Editing a minibinder against a Pseudomonadota lipoprotein

The target is a lipoprotein from Pseudomonadota.

Target sequence: MTKNIVWGLLVSTLCGCAGYADYPEAAKTPAPKDVSGVWMTSGPQKPLADPAAIATLIVSRSGDTLDCRQWQRTIERRGKLTWRGETLYNVNIKNEYNKITVTDGVMKYNRLTLLRVEKPTVECQAFAAYENGDYIFADRLAPEPQATKSHKKASGVERREKTK

Starting binder: FDEEIDRYVAALDLSDEDKAAVRRLIDEKLKELPSDVYYAVKAVVPVDHDGRRMYVAILQEITEAEAESGEYGELDGVYYVIIVEIPQ

Modelled complex:
């Protein structure tokens, strides 16, 4: 115990961060010019739940990301760009690393093929602030409390709708 | 729940008549949602898309425990997104 106190602390902290850093600690990188923007699937893809499902990745110039999947429900997941060696990844709030490559204007990401579009769907656009010519997602980080997100006790009790 | 939606709608830059219309349209769409699911109201925001002004209510699916505690994660949100447009 005694001889490893400093080593244990430094090694444990650094090893955890150095291997696969969790989302809060991962070093964010500004987006490469060919990577920033809005990227969307065109047509059916196997990783999606339904041929009509749409996947969108919004990549801000600062390197923040929003992965937005929609069909009957919308699933959004925040992330950021980070380098591992010479390979660009998106690390999301679930601490999953997904490689990003862009070749000839086509992005490969998370087993999806995405094309650049000028703007996201209405559903996905609702999850982003657009300020100063860029998308802003930072206030959606998991450790940051959203003052309104727990209106819970009153709302959670009476949410049942039975008409279906 | 209704109080949260009312607060978000009240904050919109709309006339009282248009706020009531947005609220009513949201209520109509709420009837289509699953009845056995707890929701937290995350936002009601305006969205301009393709020259159309729409209003989007974002509801996060939460567990009963999260609803009771008032604390829930934003790490992996599943959302029901309600889109309404005031008739022209």
């Amino acid at each position: 115990m005694t001889k490893n106190i400093v080593w244990g602390l430094l090694v444990s902290t650094l090893c955890g961060c150095a291997g696969y850093a969790d989302y809060p600690e991962a070093a964010k990188t500004p987006a490469p010019k060919d990577v920033s923007g809005v990227w969307m699937t065109s047509g059916p893809q196997k990783p999606l739940a339904d041929p009509a499902a749409i996947a969108t990745l919004i990549v801000s110039r600062s390197g923040d990301t929003l992965d937005c999947r929609q069909w009957q429900r919308t699933i959004e997941r925040r992330g950021k760009l980070t380098w591992r060696g010479e390979t660009l990844y998106n690390v999301n709030i679930k601490n999953e690393y997904n490689k990003i490559t862009v070749t000839d204007g086509v992005m490969k990401y998370n087993r999806l093929t995405l094309l650049r579009v000028e703007k996201p769907t209405v559903e996905c656009q609702a999850f982003a602030a657009y300020e100063n010519g860029d998308y802003i997602f930072a206030d959606r980080l998991a450790p940051e409390p959203q003052a309104t997100k727990s209106h819970k006790k009153a709302s959670g009790v009476e949410r049942r709708e039975k008409t279906k | 729940f209704d109080e949260e939606i009312d607060r978000y709608v009240a904050a919109l830059d709309l006339s009282d008549e248009d706020k009531a219309a947005v609220r009513r349209l949201i209520d109509e769409k709420l009837k289509e949602l699953p009845s056995d699911v707890y929701y937290a109201v995350k936002a009601v925001v305006p969205v301009d898309h393709d020259g159309r002004r729409m209003y989007v209510a974002i509801l996060q699916e939460i567990t009963e425990a999260e609803a009771e505690s008032g604390e829930y994660g934003e790490l992996d949100g599943v959302y029901y997104v309600i889109i309404v447009e005031i008739p022209q």

Every structure and outcome here is a computed prediction rather than an experimental result.

1. Following p.Ile58Thr and p.Ile83Met, in the binder's second and third strands, the complex shows impaired predicted binding. Ile58 rests against Ala126 and Phe127 of a target helix, whereas the smaller, polar threonine reaches only Phe127. Met83 keeps isoleucine's contacts with target Val122 and Glu123. Lost hydrophobic cover at 58 is a plausible cause, though the edits come together and the pose shifts. The starting binder stays.

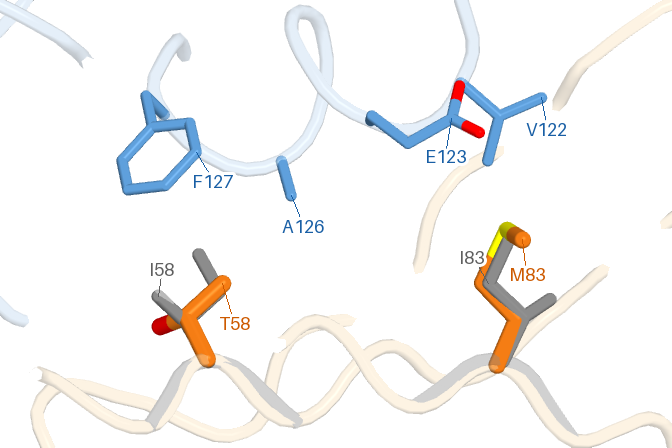
Edits p.Ile83Met and p.Ile58Thr near target Val122, Glu123, Ala126 and Phe127, with the old binder laid onto the new pose, old side chains gray, new ones orange and target residues blue. Throughout, dashed lines are the polar contacts of just the one model drawn; only those that persist from model to model count as bonds in the text.

2. The p.Ala40Asp, p.Tyr79Thr variant is compared with the starting binder, and its predicted binding is worse. Binder Tyr79, in the third strand, pairs its backbone with target Thr74, lies against Thr74, Glu76 and Phe127, and hydrogen-bonds to Glu76. Threonine keeps the pairing and the Phe127 contact and adds a bond to Thr74's backbone, but loses Glu76. Position 40 makes no lasting contact either way, so the missing ring is the likelier explanation.

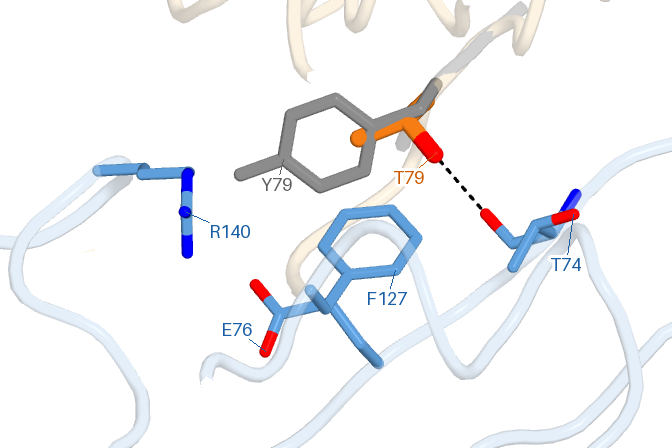
Edit p.Tyr79Thr with target Thr74, Glu76, Phe127 and Arg140.

3. Together, p.Tyr39Gln, p.Val47His and p.Tyr79Arg likely make a much looser binder than the start. The model cannot place it reliably, so the new contacts are unknown. Binder Tyr39 only grazes the target, but Val47, in the first strand, sits against target Val122, Gln125 and Ala126. Polar histidine there and charged arginine at 79 could each disrupt a largely hydrophobic contact.

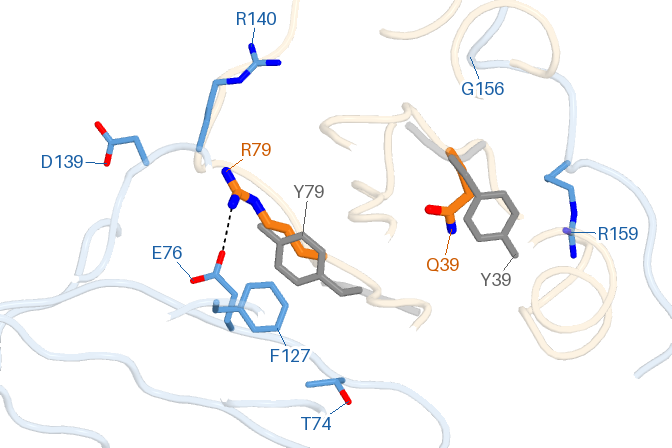
Edits p.Tyr79Arg and p.Tyr39Gln with target residues including Thr74, Glu76, Phe127 and Arg140.

4. Following p.Phe1Met and p.Tyr79Trp, the complex shows greatly improved predicted binding. Trp79 keeps the backbone pairing with target Thr74 and the hydrogen bond to Glu76, and its larger ring now spans Phe127 and Leu141. As the pose shifts, binder Ile58 trades target Ala126 for Leu141, Tyr38 meets target Arg159, and Tyr80 hydrogen-bonds to target Arg73. Position 1 hardly engages the target, so tryptophan's combination of a broad nonpolar face and a hydrogen-bond donor probably matters more, although it is not tested alone. This becomes the best design so far.

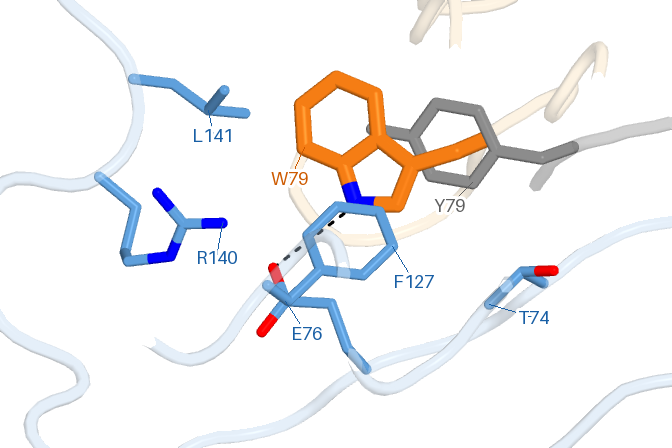
Edit p.Tyr79Trp with target Thr74, Glu76, Phe127, Arg140 and Leu141.

5. The p.Val47Leu, p.Val78Ser variant is weighed against the best design so far, and its predicted binding is worse. Leu47 keeps target Val122 and Gln125 but loses Ala126, and neighboring binder Asp48 loses its backbone hydrogen bond to Gln125. In the third strand, Ser78 only brushes target Arg73 and Ile75, which valine rests against. Valine's compact, branched shape favors strands and may suit both sites. Neither edit is kept.

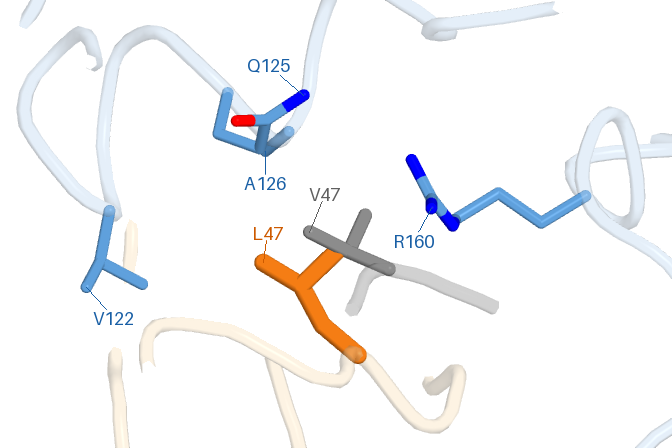
Edit p.Val47Leu with target Val122, Gln125, Ala126 and Arg160.

6. The pair p.Lys42Arg and p.Asp50Gln likely gives a looser binder than the best design so far. Arg42, in the first strand, keeps lysine's contact with target Leu141 and adds a hydrogen bond to the backbone of Ala142. In a binder loop, however, neutral Gln50 gives up aspartate's salt bridge with target Lys119. The lost charge pair may outweigh the new bond, and both edits are dropped.

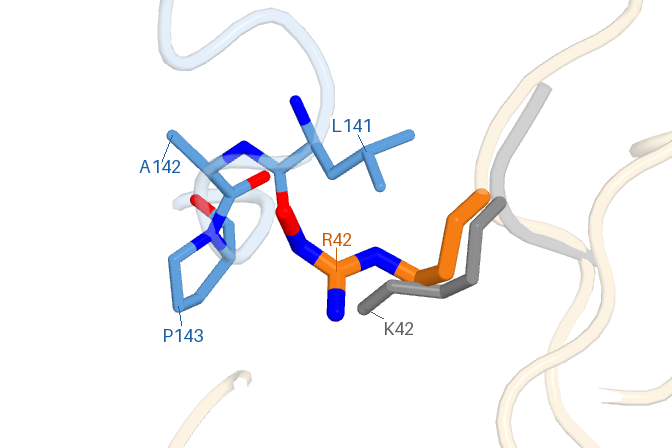
Edit p.Lys42Arg with target Leu141, Ala142 and Pro143.

7. Following p.Tyr38Glu, p.Val45Asp and p.Ile58Trp, the complex shows severely impaired predicted binding. No dependable pose emerges. Beforehand, binder Tyr38 touches target Arg159, Val45 covers Ala126, and Ile58 meets Phe127 and Leu141. Aspartate would put a charge against a nonpolar surface, and tryptophan could crowd the patch that binder Trp79 already occupies. The blame cannot be divided, and nothing is kept.

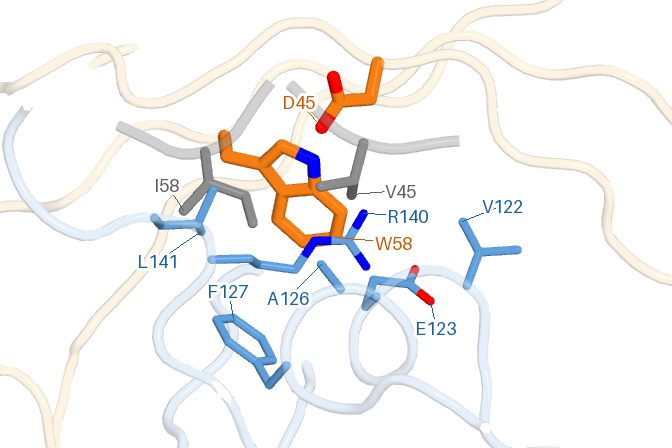
Edits p.Ile58Trp and p.Val45Asp with target residues including Ala126, Phe127 and Leu141.

8. The p.Tyr8Gln, p.Gly77Thr variant is set against the best design so far, and its predicted binding is worse. Binder Gly77, just before the third strand, makes a backbone-to-backbone hydrogen bond with target Glu76. Threonine loses it and only skims the target strand, perhaps because this loop needs glycine's backbone freedom. Position 8, in the first helix, has no stable contact before or after. Both edits are dropped.

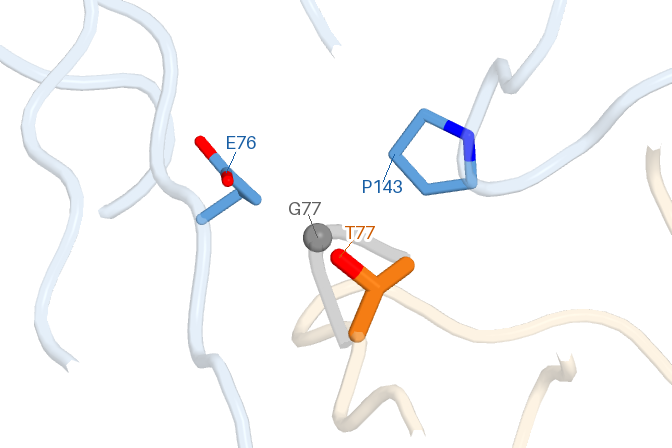
Edit p.Gly77Thr with target Glu76 and Pro143.

9. Together, p.Asp2Glu and p.Val81Leu likely make a tighter binder than the best design so far. In the third strand, Leu81 retains valine's contacts with target Glu123 and Phe127 and also reaches Thr74. The longer side chain plausibly fills the space between the target's helix and strand, while position 2 makes only glancing contact either way. Binder Tyr80 loses its hydrogen bond to target Arg73, but both edits carry forward.

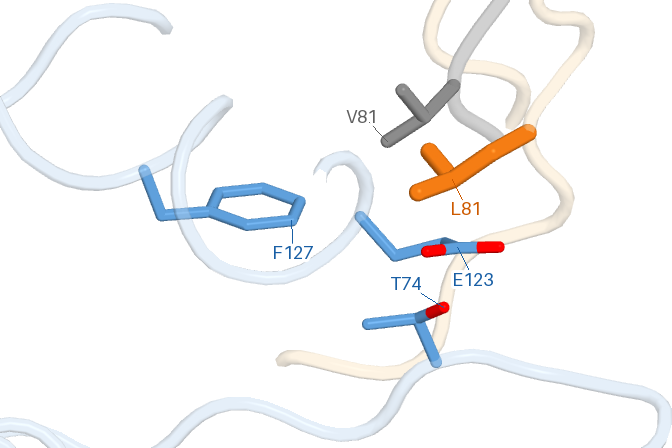
Edit p.Val81Leu with target Thr74, Glu123 and Phe127.

10. Following p.Tyr8Phe, p.Tyr72Trp and p.Leu81Phe, the complex shows greatly impaired predicted binding. Phe81 adds target Ala126 to leucine's contacts, but the pose moves: binder Val47 loses target Val122, His49 loses Lys119, and Ile58 swaps Leu141 for Ala126. Positions 8 and 72 lose only faint contacts. A rigid ring may be too bulky where leucine fits, so touching more residues need not help. None of these edits is kept.

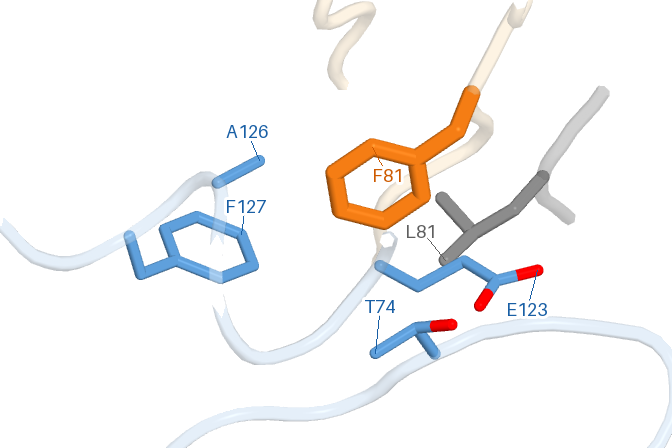
Edit p.Leu81Phe with target Thr74, Glu123, Ala126 and Phe127.

11. The p.Met1Phe, p.Met54Phe, p.Trp79Tyr variant is compared with the best design so far, and its predicted binding is worse. Tyr79 still touches target Phe127 and Leu141 but makes no hydrogen bond to Glu76, and binder Gly77 loses its backbone bond to that same residue. Phe54 meets target Val122 as methionine does, and position 1 stays peripheral. Weaker anchoring to the target strand may explain the result, and the variant is dropped.

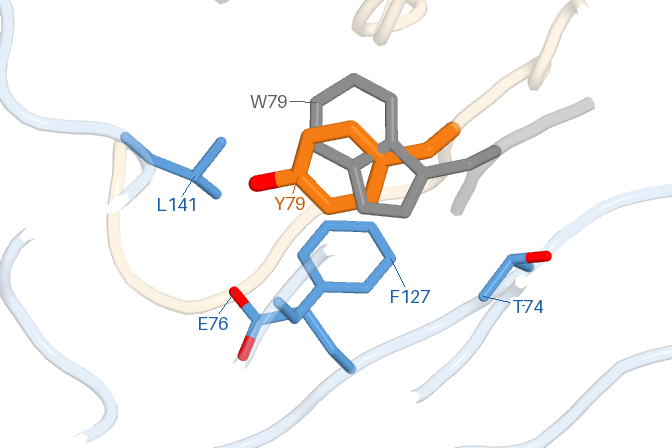
Edit p.Trp79Tyr with target Thr74, Glu76, Phe127 and Leu141.

12. Combined, p.Met1Phe, p.Ile62Val and p.Trp79Tyr likely make a far looser binder than the best design so far. Binder positions 79 and 77 again lose their hydrogen bonds to target Glu76. This time Tyr79 also misses Leu141, binder Asp50 loses its salt bridge with Lys119, and Val78 leaves Ile75. Positions 1 and 62 give up only fleeting contacts. This supports keeping Trp79, though its reversal always comes with p.Met1Phe.

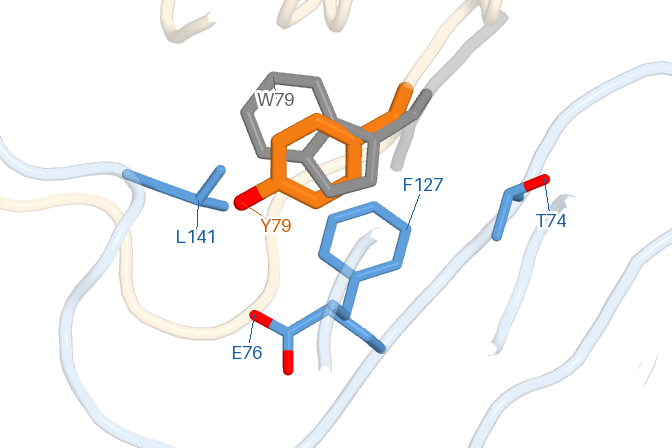
Edit p.Trp79Tyr in this variant, with target Thr74, Glu76, Phe127 and Leu141.

13. Following p.Met54Phe, p.Glu74Asp and p.Leu75Gly, the complex shows improved predicted binding. Phe54, in the second strand, takes over methionine's contact with target Val122. In the binder loop before the third strand, position 74 stays clear of the target, and Gly75 gives up leucine's contact with target Leu141. The contacts do not explain the gain, and Phe54 also appears in round 11's poorer variant. All three edits enter the best design so far.

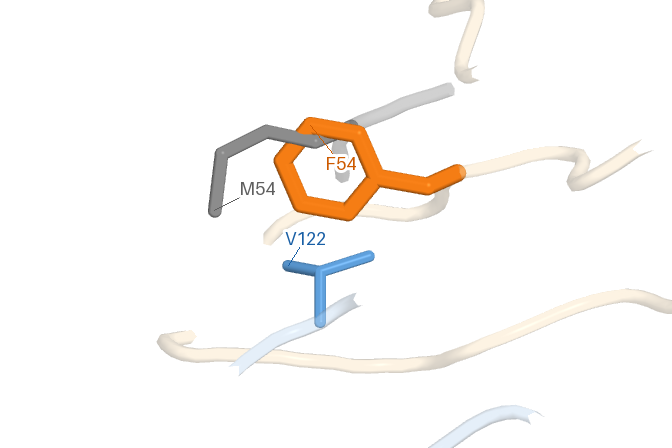
Edit p.Met54Phe with target Val122.

14. The p.Glu4Asp, p.Lys42Glu variant is weighed against the best design so far, and its predicted binding is about equivalent. Glu42 replaces a faint contact with target Leu141 by a salt bridge to Lys152, and Asp4 newly meets target Ser155. Meanwhile the pose shifts and binder Trp79 loses Leu141. Gains along the target's polar tail may simply offset that loss, and neither edit is kept.

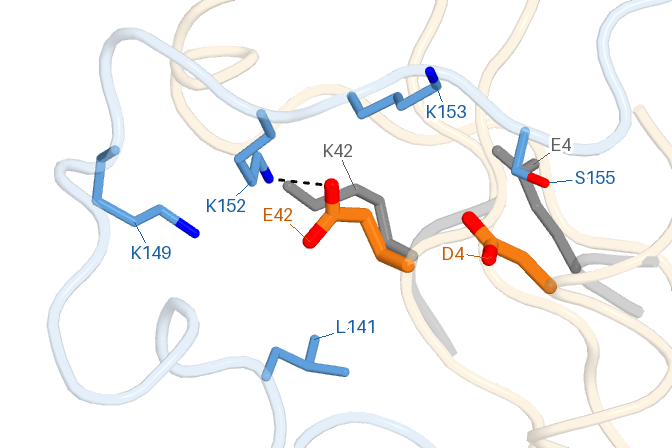
Edits p.Glu4Asp and p.Lys42Glu with target residues including Leu141, Lys152 and Ser155, the old binder laid onto the new pose.

15. The pair p.Leu30His and p.Ala43Leu likely makes the binder neither tighter nor looser than the best design so far. Leu43, in the first strand, rests against target Arg140 and Leu141, where alanine only grazes Leu141. Position 30, in the second helix, has no lasting contact either way. The extra packing brings no evident benefit, and the edits are dropped.

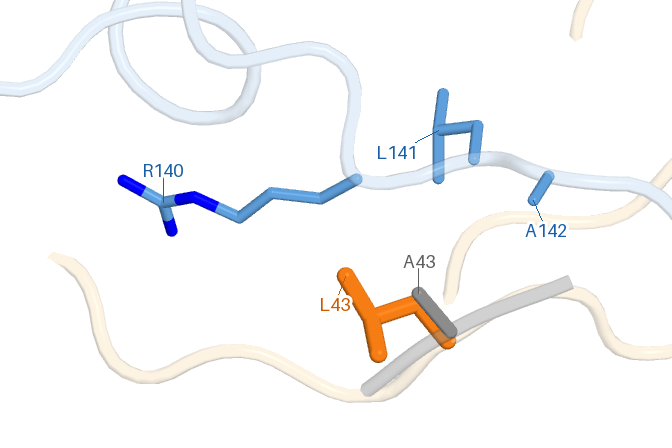
Edit p.Ala43Leu with target Arg140, Leu141 and Ala142.

The best design overall comes from round 13. It carries p.Phe1Met, p.Asp2Glu, p.Met54Phe, p.Glu74Asp, p.Leu75Gly, p.Tyr79Trp and p.Val81Leu, and is predicted to bind far better than the start, with a confidently modelled interface.

Final binder: MEEEIDRYVAALDLSDEDKAAVRRLIDEKLKELPSDVYYAVKAVVPVDHDGRRFYVAILQEITEAEAESGEYGDGDGVWYLIIVEIPQ

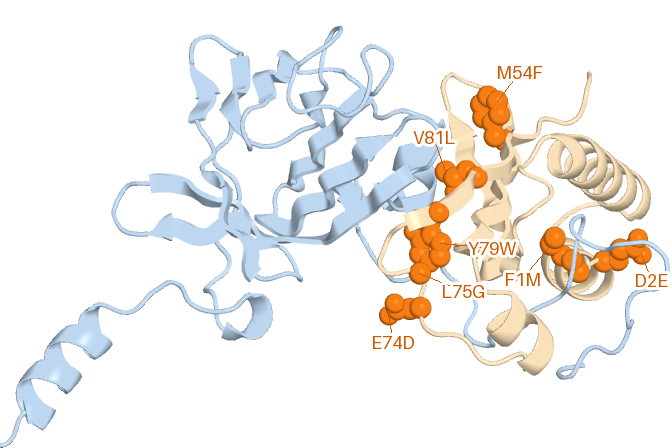
The final complex, with the target pale blue, the binder pale orange and side chains that differ from the start as orange spheres.

The predictions favor a binder that pairs with the target strand at Thr74 and Glu76 while covering the helix from Val122 to Phe127. On the binder, that means glycine at 77 and valine at 78 along the strand, tryptophan at 79 to link target Glu76, Phe127 and Leu141, and leucine at 81. Hydrophobic Val45, Val47, Phe54, Val56, Ile58 and Ile83 cover the helix, while acidic Asp50 and Asp76 pair with target Lys119 and Lys94.

Since every round combines edits, the preferences at single positions remain inferences. The predictions discourage polar or charged replacements on that hydrophobic face, large rings at 58 or 81, smaller side chains at 79, and the loss of Gly77 or the charge at 50. Extra contacts at the edge of the interface bring no clear predicted gain.